Researcher: Which surface does the binder cover on this target, a DUF4362 domain-containing protein from Bacillaceae?

Target: MIKIKKTSKLLGTVDMHGDIENIDRFKKFINNFDKGQKDSIRVIRYTTEGDPVLRDLEYDGEAIISTFDTRRDKYGKGSINTATCESIEEVETAERTDYLLDDCENIADHTILVIWK

Starting minibinder: MKPIKVKIIFKEVFGKPGAVIRVYNPEDDEEAYEILKRVAKKYFGKDVPRKIQTNYYLPSYAVFVPLN

Computed backbone of the complex, before any changes:
């Protein structure tokens, strides 16, 4: 009896004011980036007013292409910003870890996700 | 140097009516949290979650406080 293990790309990571769903998918993306392995993920963060902001990250083994989509944010100006970045920086404090896009061209916002301890 | 400003709006967030309290131009996250905490307690008698939000339209910090 042979069961084929399917690798599925589940829904992206969703950040609802610090309550994060599917955080293991984000950790997998970071691990793949650290290993130089291709991956892509959608990170959805809700504004304080409850509007979703979407970030798609595509790592091709050399660079990260970030597409930052704020068109659903009713408070701010809606836009799409595409940036090419070389790295991800983790900035850890006692209370949280910030994941930041780094070494970027044409970036509007560096923050991918904040994980509170 | 820009002065600190506080803005409050009332709205439903994640199906809960409440207030969004936003602080502009704080010195750092710690000052922002202390201001948010003080405002929420003074005006609404509510505690503030430690997970305050930064926004891509910086420089501001905000929190949603559910109200009944």

Modeller: It covers a patch of strands and loops. The target's Met16, His17 and Tyr46 meet binder Phe14, its Thr48 and Glu49 lie against the binder's strands, and its Tyr75 meets binder Tyr57. Every structure and effect on binding here comes from a computer prediction, not a measurement.

Researcher: The first trial changes binder Asp29 to Glu, Tyr57 to Glu and Pro59 to Asn. Does that raise binding?

Modeller: It does, in the prediction, and this becomes the current lead. The binder shifts. Position 57, in a loop, leaves the target's Tyr75 to rest against its Lys77 and Ala108, hydrogen bonding to Ser79 and, backbone to backbone, to Ala108. Helix residue 29 keeps its salt bridge with target Arg96, while Asn59 makes no lasting contact. An acid beside a lysine plausibly helps, but the substitutions share the credit.

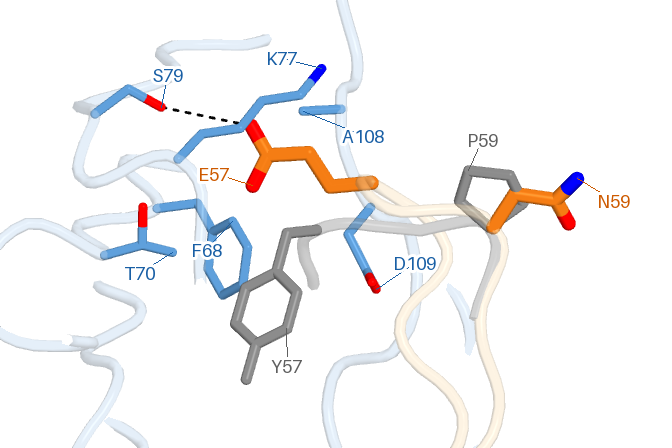
Tyr57 to Glu and Pro59 to Asn near target Lys77, Ser79 and Ala108, with the old binder laid onto the new pose, old side chains gray, new ones orange and target residues blue. Throughout, dashed lines are the polar contacts of just the one model drawn; some don't hold up in repeat predictions, and the text doesn't count them.

Researcher: Do Lys11 to Tyr, Lys51 to Ser and Leu58 to Asn strengthen or weaken the complex?

Modeller: They are predicted to weaken it greatly, leaving no reliable placement. In the current lead, strand residue Lys11 touches target Glu49 and Tyr75, while loop residues Lys51 and Leu58 touch target Trp116 and Lys77. Losing positive charge and flexible hydrocarbon chains could both matter.

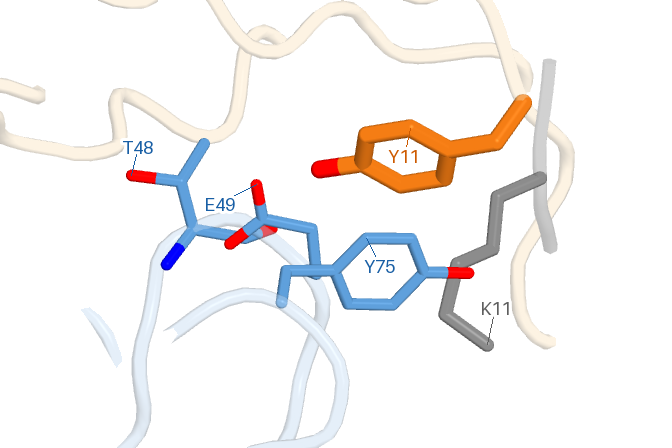
Lys11 to Tyr, overlaid on the earlier pose, near target Thr48, Glu49 and Tyr75.

Researcher: Is Leu36 to Ile a downgrade from the current lead?

Modeller: No, a predicted upgrade, and it is carried forward. Neither side chain at this helix position holds a target contact. Elsewhere, binder Val13 gains target His17 and Gly50, and binder Arg22 hydrogen bonds to target Thr48, while Lys11 and Tyr56 of the binder lose contacts. Altered packing within the binder may reseat its strands, though that is an inference.

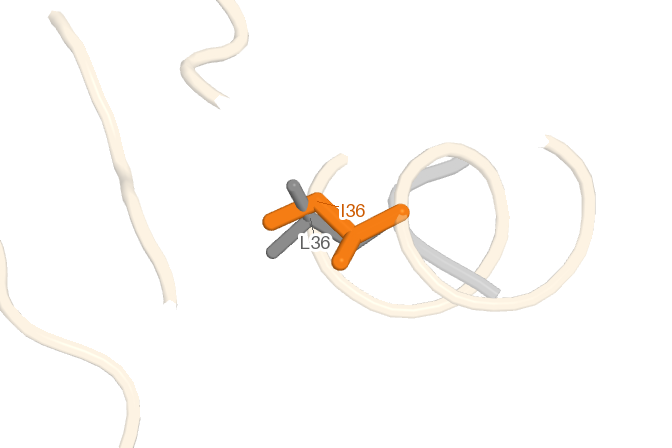
Leu36 to Ile, with no target residue close enough to draw.

Researcher: What do Gln53 to Asn, Ala62 to Val and Phe64 to Leu do to affinity?

Modeller: They sharply reduce predicted affinity, and the model cannot settle on a pose. All are strand positions. Gln53 hydrogen bonds to the backbone of target Tyr46 and Thr48, Ala62 sits against that threonine, and Phe64 leans on target His17. Asparagine may fall short, valine may crowd, and leucine lacks the ring, but these effects are not separable.

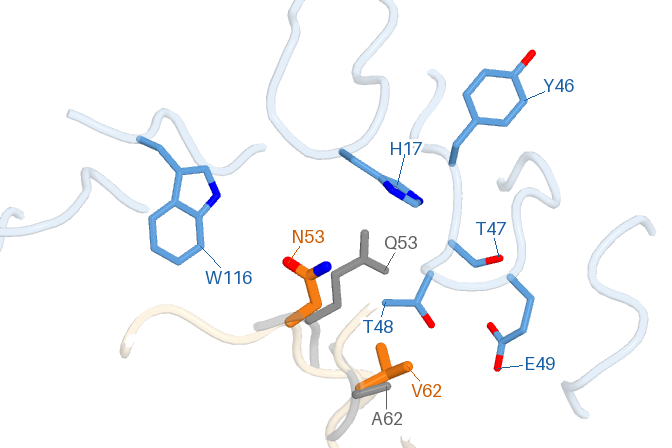
Gln53 to Asn and Ala62 to Val, overlaid on the earlier pose, near target Tyr46, Thr47 and Thr48.

Researcher: Does binding rise with Glu29 to Tyr, Glu57 to Asp and Leu58 to Gln?

Modeller: It doesn't; predicted binding is about flat, so the current lead stays. Tyr29 gives up the salt bridge to target Arg96, and Gln58 leaves target Lys77. The shorter Asp57 loses its hydrogen bond to target Ser79 and only grazes Gly76 and Lys77. Binder Lys11 regains target Glu49 and Tyr75, which may compensate. The lost contacts appear dispensable in this combination.

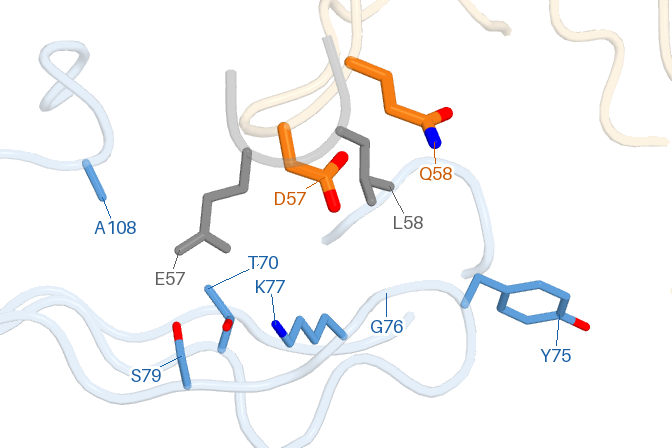
Glu57 to Asp and Leu58 to Gln near target Gly76, Lys77 and Ser79.

Researcher: Is the complex stronger or weaker with Lys11 to Phe, Val20 to Ala and Arg22 to Gln?

Modeller: Much weaker in the model, with the binder docked differently. Strand residues Val20 and Arg22 normally hold target Thr48 and Glu49, the arginine forming a salt bridge to the glutamate. Their replacements end up by target Met16 and His17, where Gln22 bonds to the backbone, and Phe11 lands on target His17, Thr47 and Thr48. Removing the positive charges around that glutamate may let the binder slip.

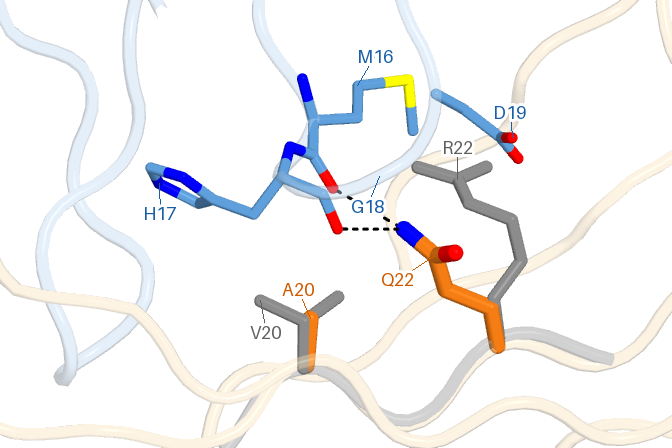
Arg22 to Gln and Val20 to Ala near target Met16 and His17, with the old binder laid onto the new pose.

Researcher: Should Phe14 to Val count as a downgrade?

Modeller: Yes, a large predicted downgrade, with no dependable pose. From its loop, Phe14 nestles against target Met16, His17 and Tyr46. A broad ring suits those sulfur-containing and aromatic neighbours, and valine probably cannot span them.

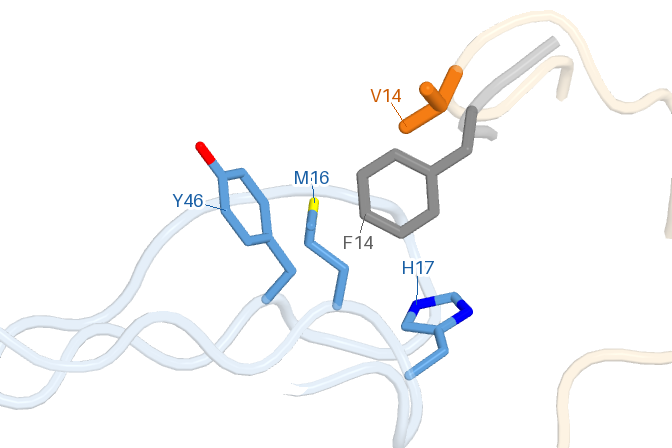
Phe14 to Val, overlaid on the earlier pose, near target Met16, His17 and Tyr46.

Researcher: How does affinity respond to Ile9 to Leu, Val20 to Ile and Glu57 to Trp?

Modeller: Predicted affinity falls. The strand substitutions keep their partners, Leu9 on target Tyr75 and Ile20 on target Thr48 and Glu49. Trp57 abandons target Ser79 and Ala108 for Tyr75 and Gly76, and binder Val13 and Arg22 shed contacts. The ring may be a poor trade for the acid, though it is not tested alone.

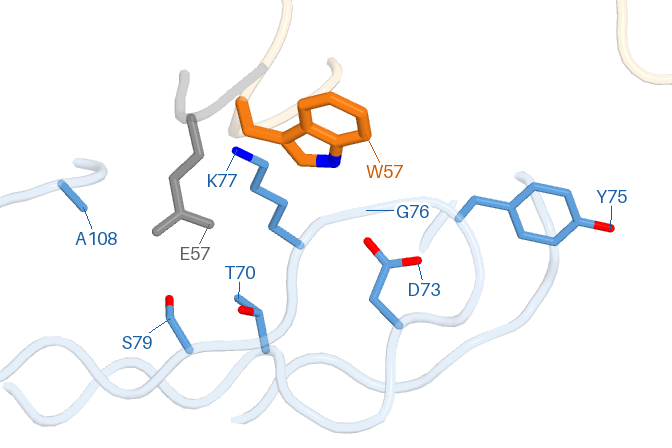
Glu57 to Trp near target Tyr75, Gly76 and Ser79.

Researcher: Do Lys11 to Leu, Lys51 to Glu and Glu57 to Phe improve binding?

Modeller: They don't; computed binding drops steeply, and no convincing complex forms. Lys11 only brushes the target in the current lead, but Lys51 rests on target Trp116, whose ring would generally favor a cation over an acid. Phe57 also cannot make a side-chain hydrogen bond to target Ser79. Any of these might contribute.

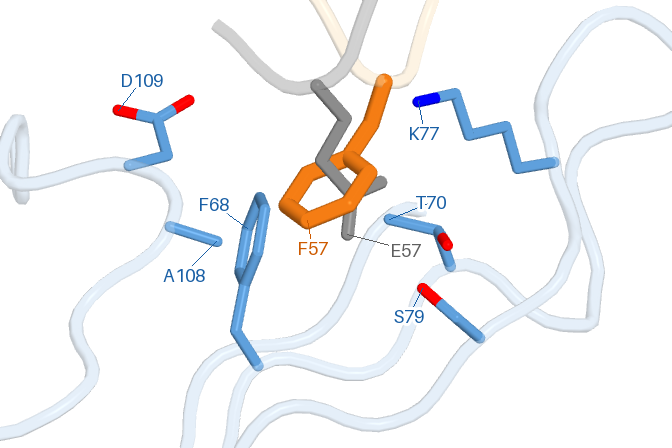
Glu57 to Phe near target Lys77, Ser79 and Ala108.

Researcher: Do Arg22 to Met, Glu57 to Arg and Phe64 to Leu strengthen or weaken the complex?

Modeller: They weaken the modelled complex severely, and its pose becomes uncertain. Methionine cannot replace the salt bridge to target Glu49, Arg57 would bring positive charge beside target Lys77, and Leu64 removes the ring on target His17. Each is a plausible cause.

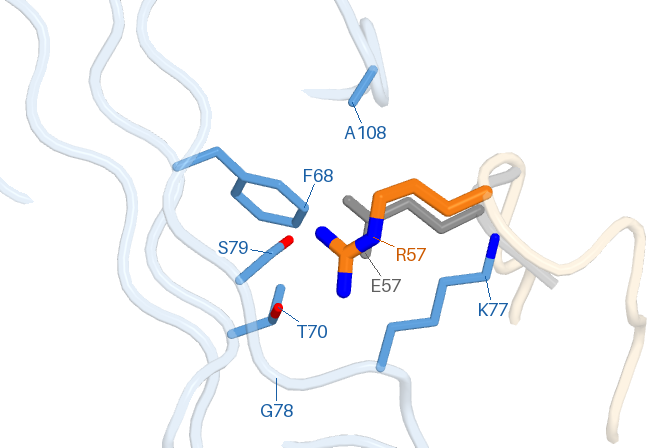
Glu57 to Arg, overlaid on the earlier pose, near target Lys77, Ser79 and Ala108.

Researcher: Is the variant with Met1 to Gly, Glu57 to Tyr and Leu58 to Ala a step down?

Modeller: Yes, a predicted step down. Position 1 makes no lasting contact either way. The restored Tyr57 hydrogen bonds to target Asp73 and the Gly76 backbone instead of Ser79, and Ala58 loses target Lys77. Fresh hydrogen bonds evidently need not make a better design.

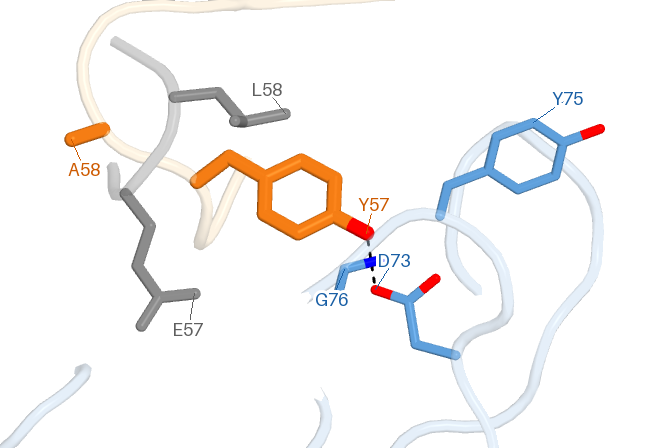
Glu57 to Tyr and Leu58 to Ala near target Asp73, Tyr75 and Gly76, with the old binder laid onto the new pose.

Researcher: What does Glu57 to Lys alone do to affinity?

Modeller: It greatly reduces predicted affinity, leaving no trustworthy pose. The acid that bonds to target Ser79 becomes a cation near target Lys77. Repulsion is a reasonable inference, consistent with aspartate being tolerated and the arginine variant faring badly.

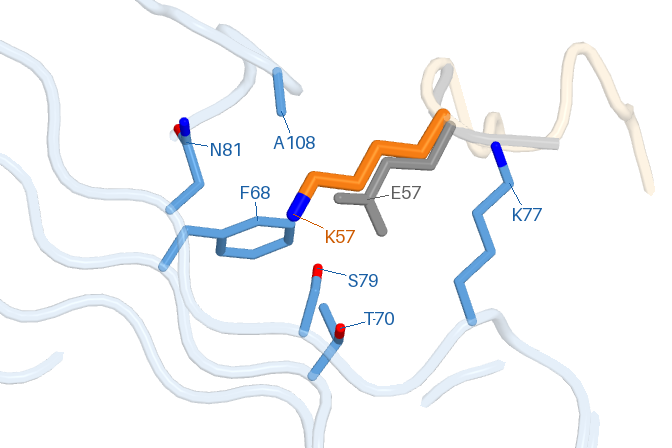
Glu57 to Lys, overlaid on the earlier pose, near target Lys77, Ser79 and Ala108.

Researcher: Does Phe14 to Leu raise binding?

Modeller: It doesn't; predicted binding is far lower. Leucine loses target Tyr46 and only skims Met16 and His17, and binder Arg22 loses its hydrogen bond to target Thr48. Together with valine, this suggests that the site needs the ring's size and shape as well as its hydrophobicity.

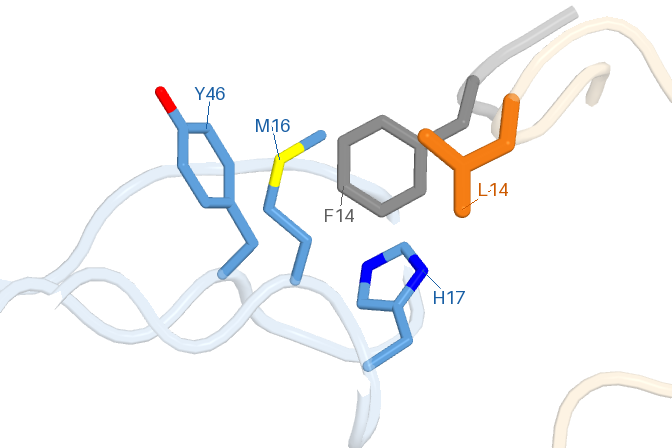
Phe14 to Leu near target Met16, His17 and Tyr46.

Researcher: Is the complex stronger or weaker with Lys11 to Leu, Gln53 to Lys and Ala62 to Leu?

Modeller: Far weaker by prediction, with no settled docking. Leu11 removes a charge near target Glu49. Lysine lacks the amide with which Gln53 grips the target backbone at Tyr46 and Thr48, and Leu62 may be too bulky against that threonine. The blame cannot be divided.

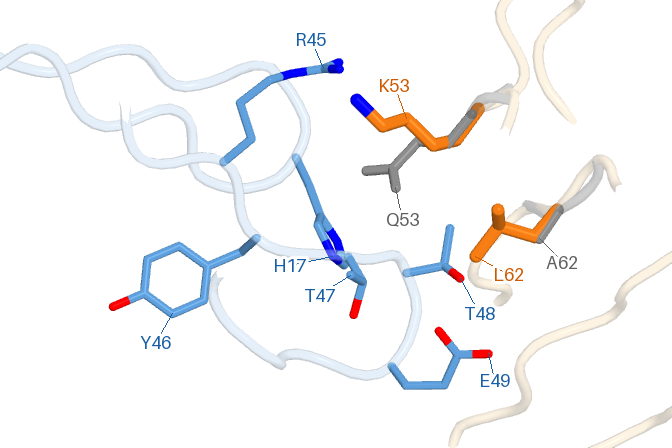
Gln53 to Lys and Ala62 to Leu, overlaid on the earlier pose, near target Tyr46, Thr47 and Thr48.

Researcher: Do Glu27 to Lys, Leu58 to Ile and Val63 to Ile amount to a downgrade?

Modeller: No, a predicted upgrade, and this becomes the current lead. Loop position 27 has no lasting target contact. Ile58 only grazes target Tyr75, Gly76 and Lys77, where leucine rested on the lysine, and strand position 63 still just brushes target Thr48. Binder Lys11 regains target Glu49, but the contacts do little to explain the gain.

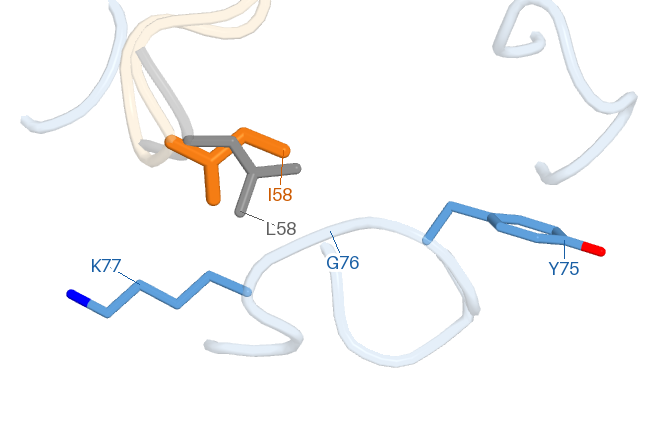
Leu58 to Ile near target Tyr75, Gly76 and Lys77.

Researcher: What happens to affinity with Lys11 to Tyr, Gln53 to Asn and Tyr56 to Ala?

Modeller: Predicted affinity plunges, and the binder has no clear placement. Tyr11 removes the cation at target Glu49, and Asn53 shortens the reach to the target backbone. Loop residue Tyr56 lies against target Asp109 and His110; alanine could keep its backbone hydrogen bond to the aspartate, but little of that packing. No single cause is isolated.

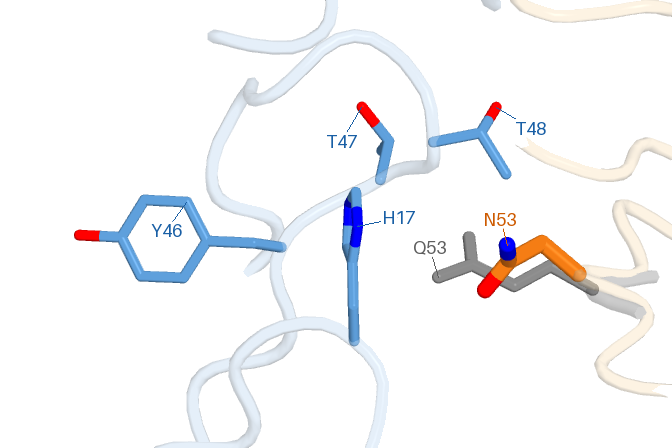
Gln53 to Asn, overlaid on the earlier pose, near target Tyr46, Thr47 and Thr48.

Researcher: Does Pro66 to Asp increase binding?

Modeller: It doesn't; predicted binding is essentially unchanged, and the current lead stays. Neither residue at this strand position keeps contact with the target, which may explain the indifference.

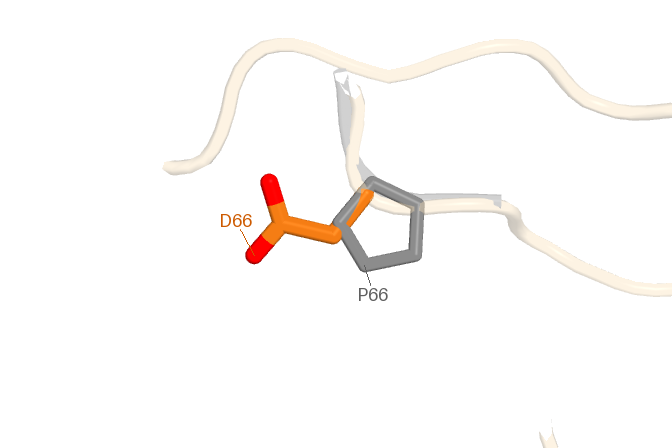
Pro66 to Asp, with no target residue close enough to draw.

Researcher: Which design is best overall?

Modeller: The one carrying Glu27 to Lys, Asp29 to Glu, Leu36 to Ile, Tyr57 to Glu, Leu58 to Ile, Pro59 to Asn and Val63 to Ile. It is predicted to bind far better than the start, with a confidently modelled interface.

Final design: MKPIKVKIIFKEVFGKPGAVIRVYNPKDEEEAYEIIKRVAKKYFGKDVPRKIQTNYEINSYAIFVPLN

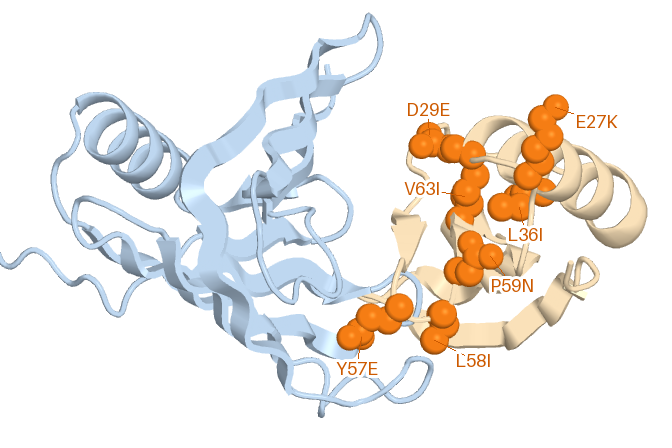
The whole final complex, with the target pale blue, the binder pale orange and side chains that differ from the start as orange spheres.

Researcher: What does this target want from a binder?

Modeller: The predictions most clearly favor phenylalanine at binder position 14, against target Met16, His17 and Tyr46, and an acid at 57, near target Lys77 and Ser79. They disfavor smaller aliphatic residues at the former and positive charge at the latter, where aromatic variants also fare worse.

On evidence from combined substitutions, they favor keeping binder Gln53 for the target backbone, Lys11 and Arg22 by target Glu49, and Val20 and a small Ala62 against target Thr48. The same goes for binder Lys51 on target Trp116, Tyr56 on target Asp109 and His110, and Phe64 on target His17. They argue against stripping those charges, shortening the glutamine or crowding position 62, while conservative substitutions off the interface, such as Leu36 to Ile, can improve predicted binding.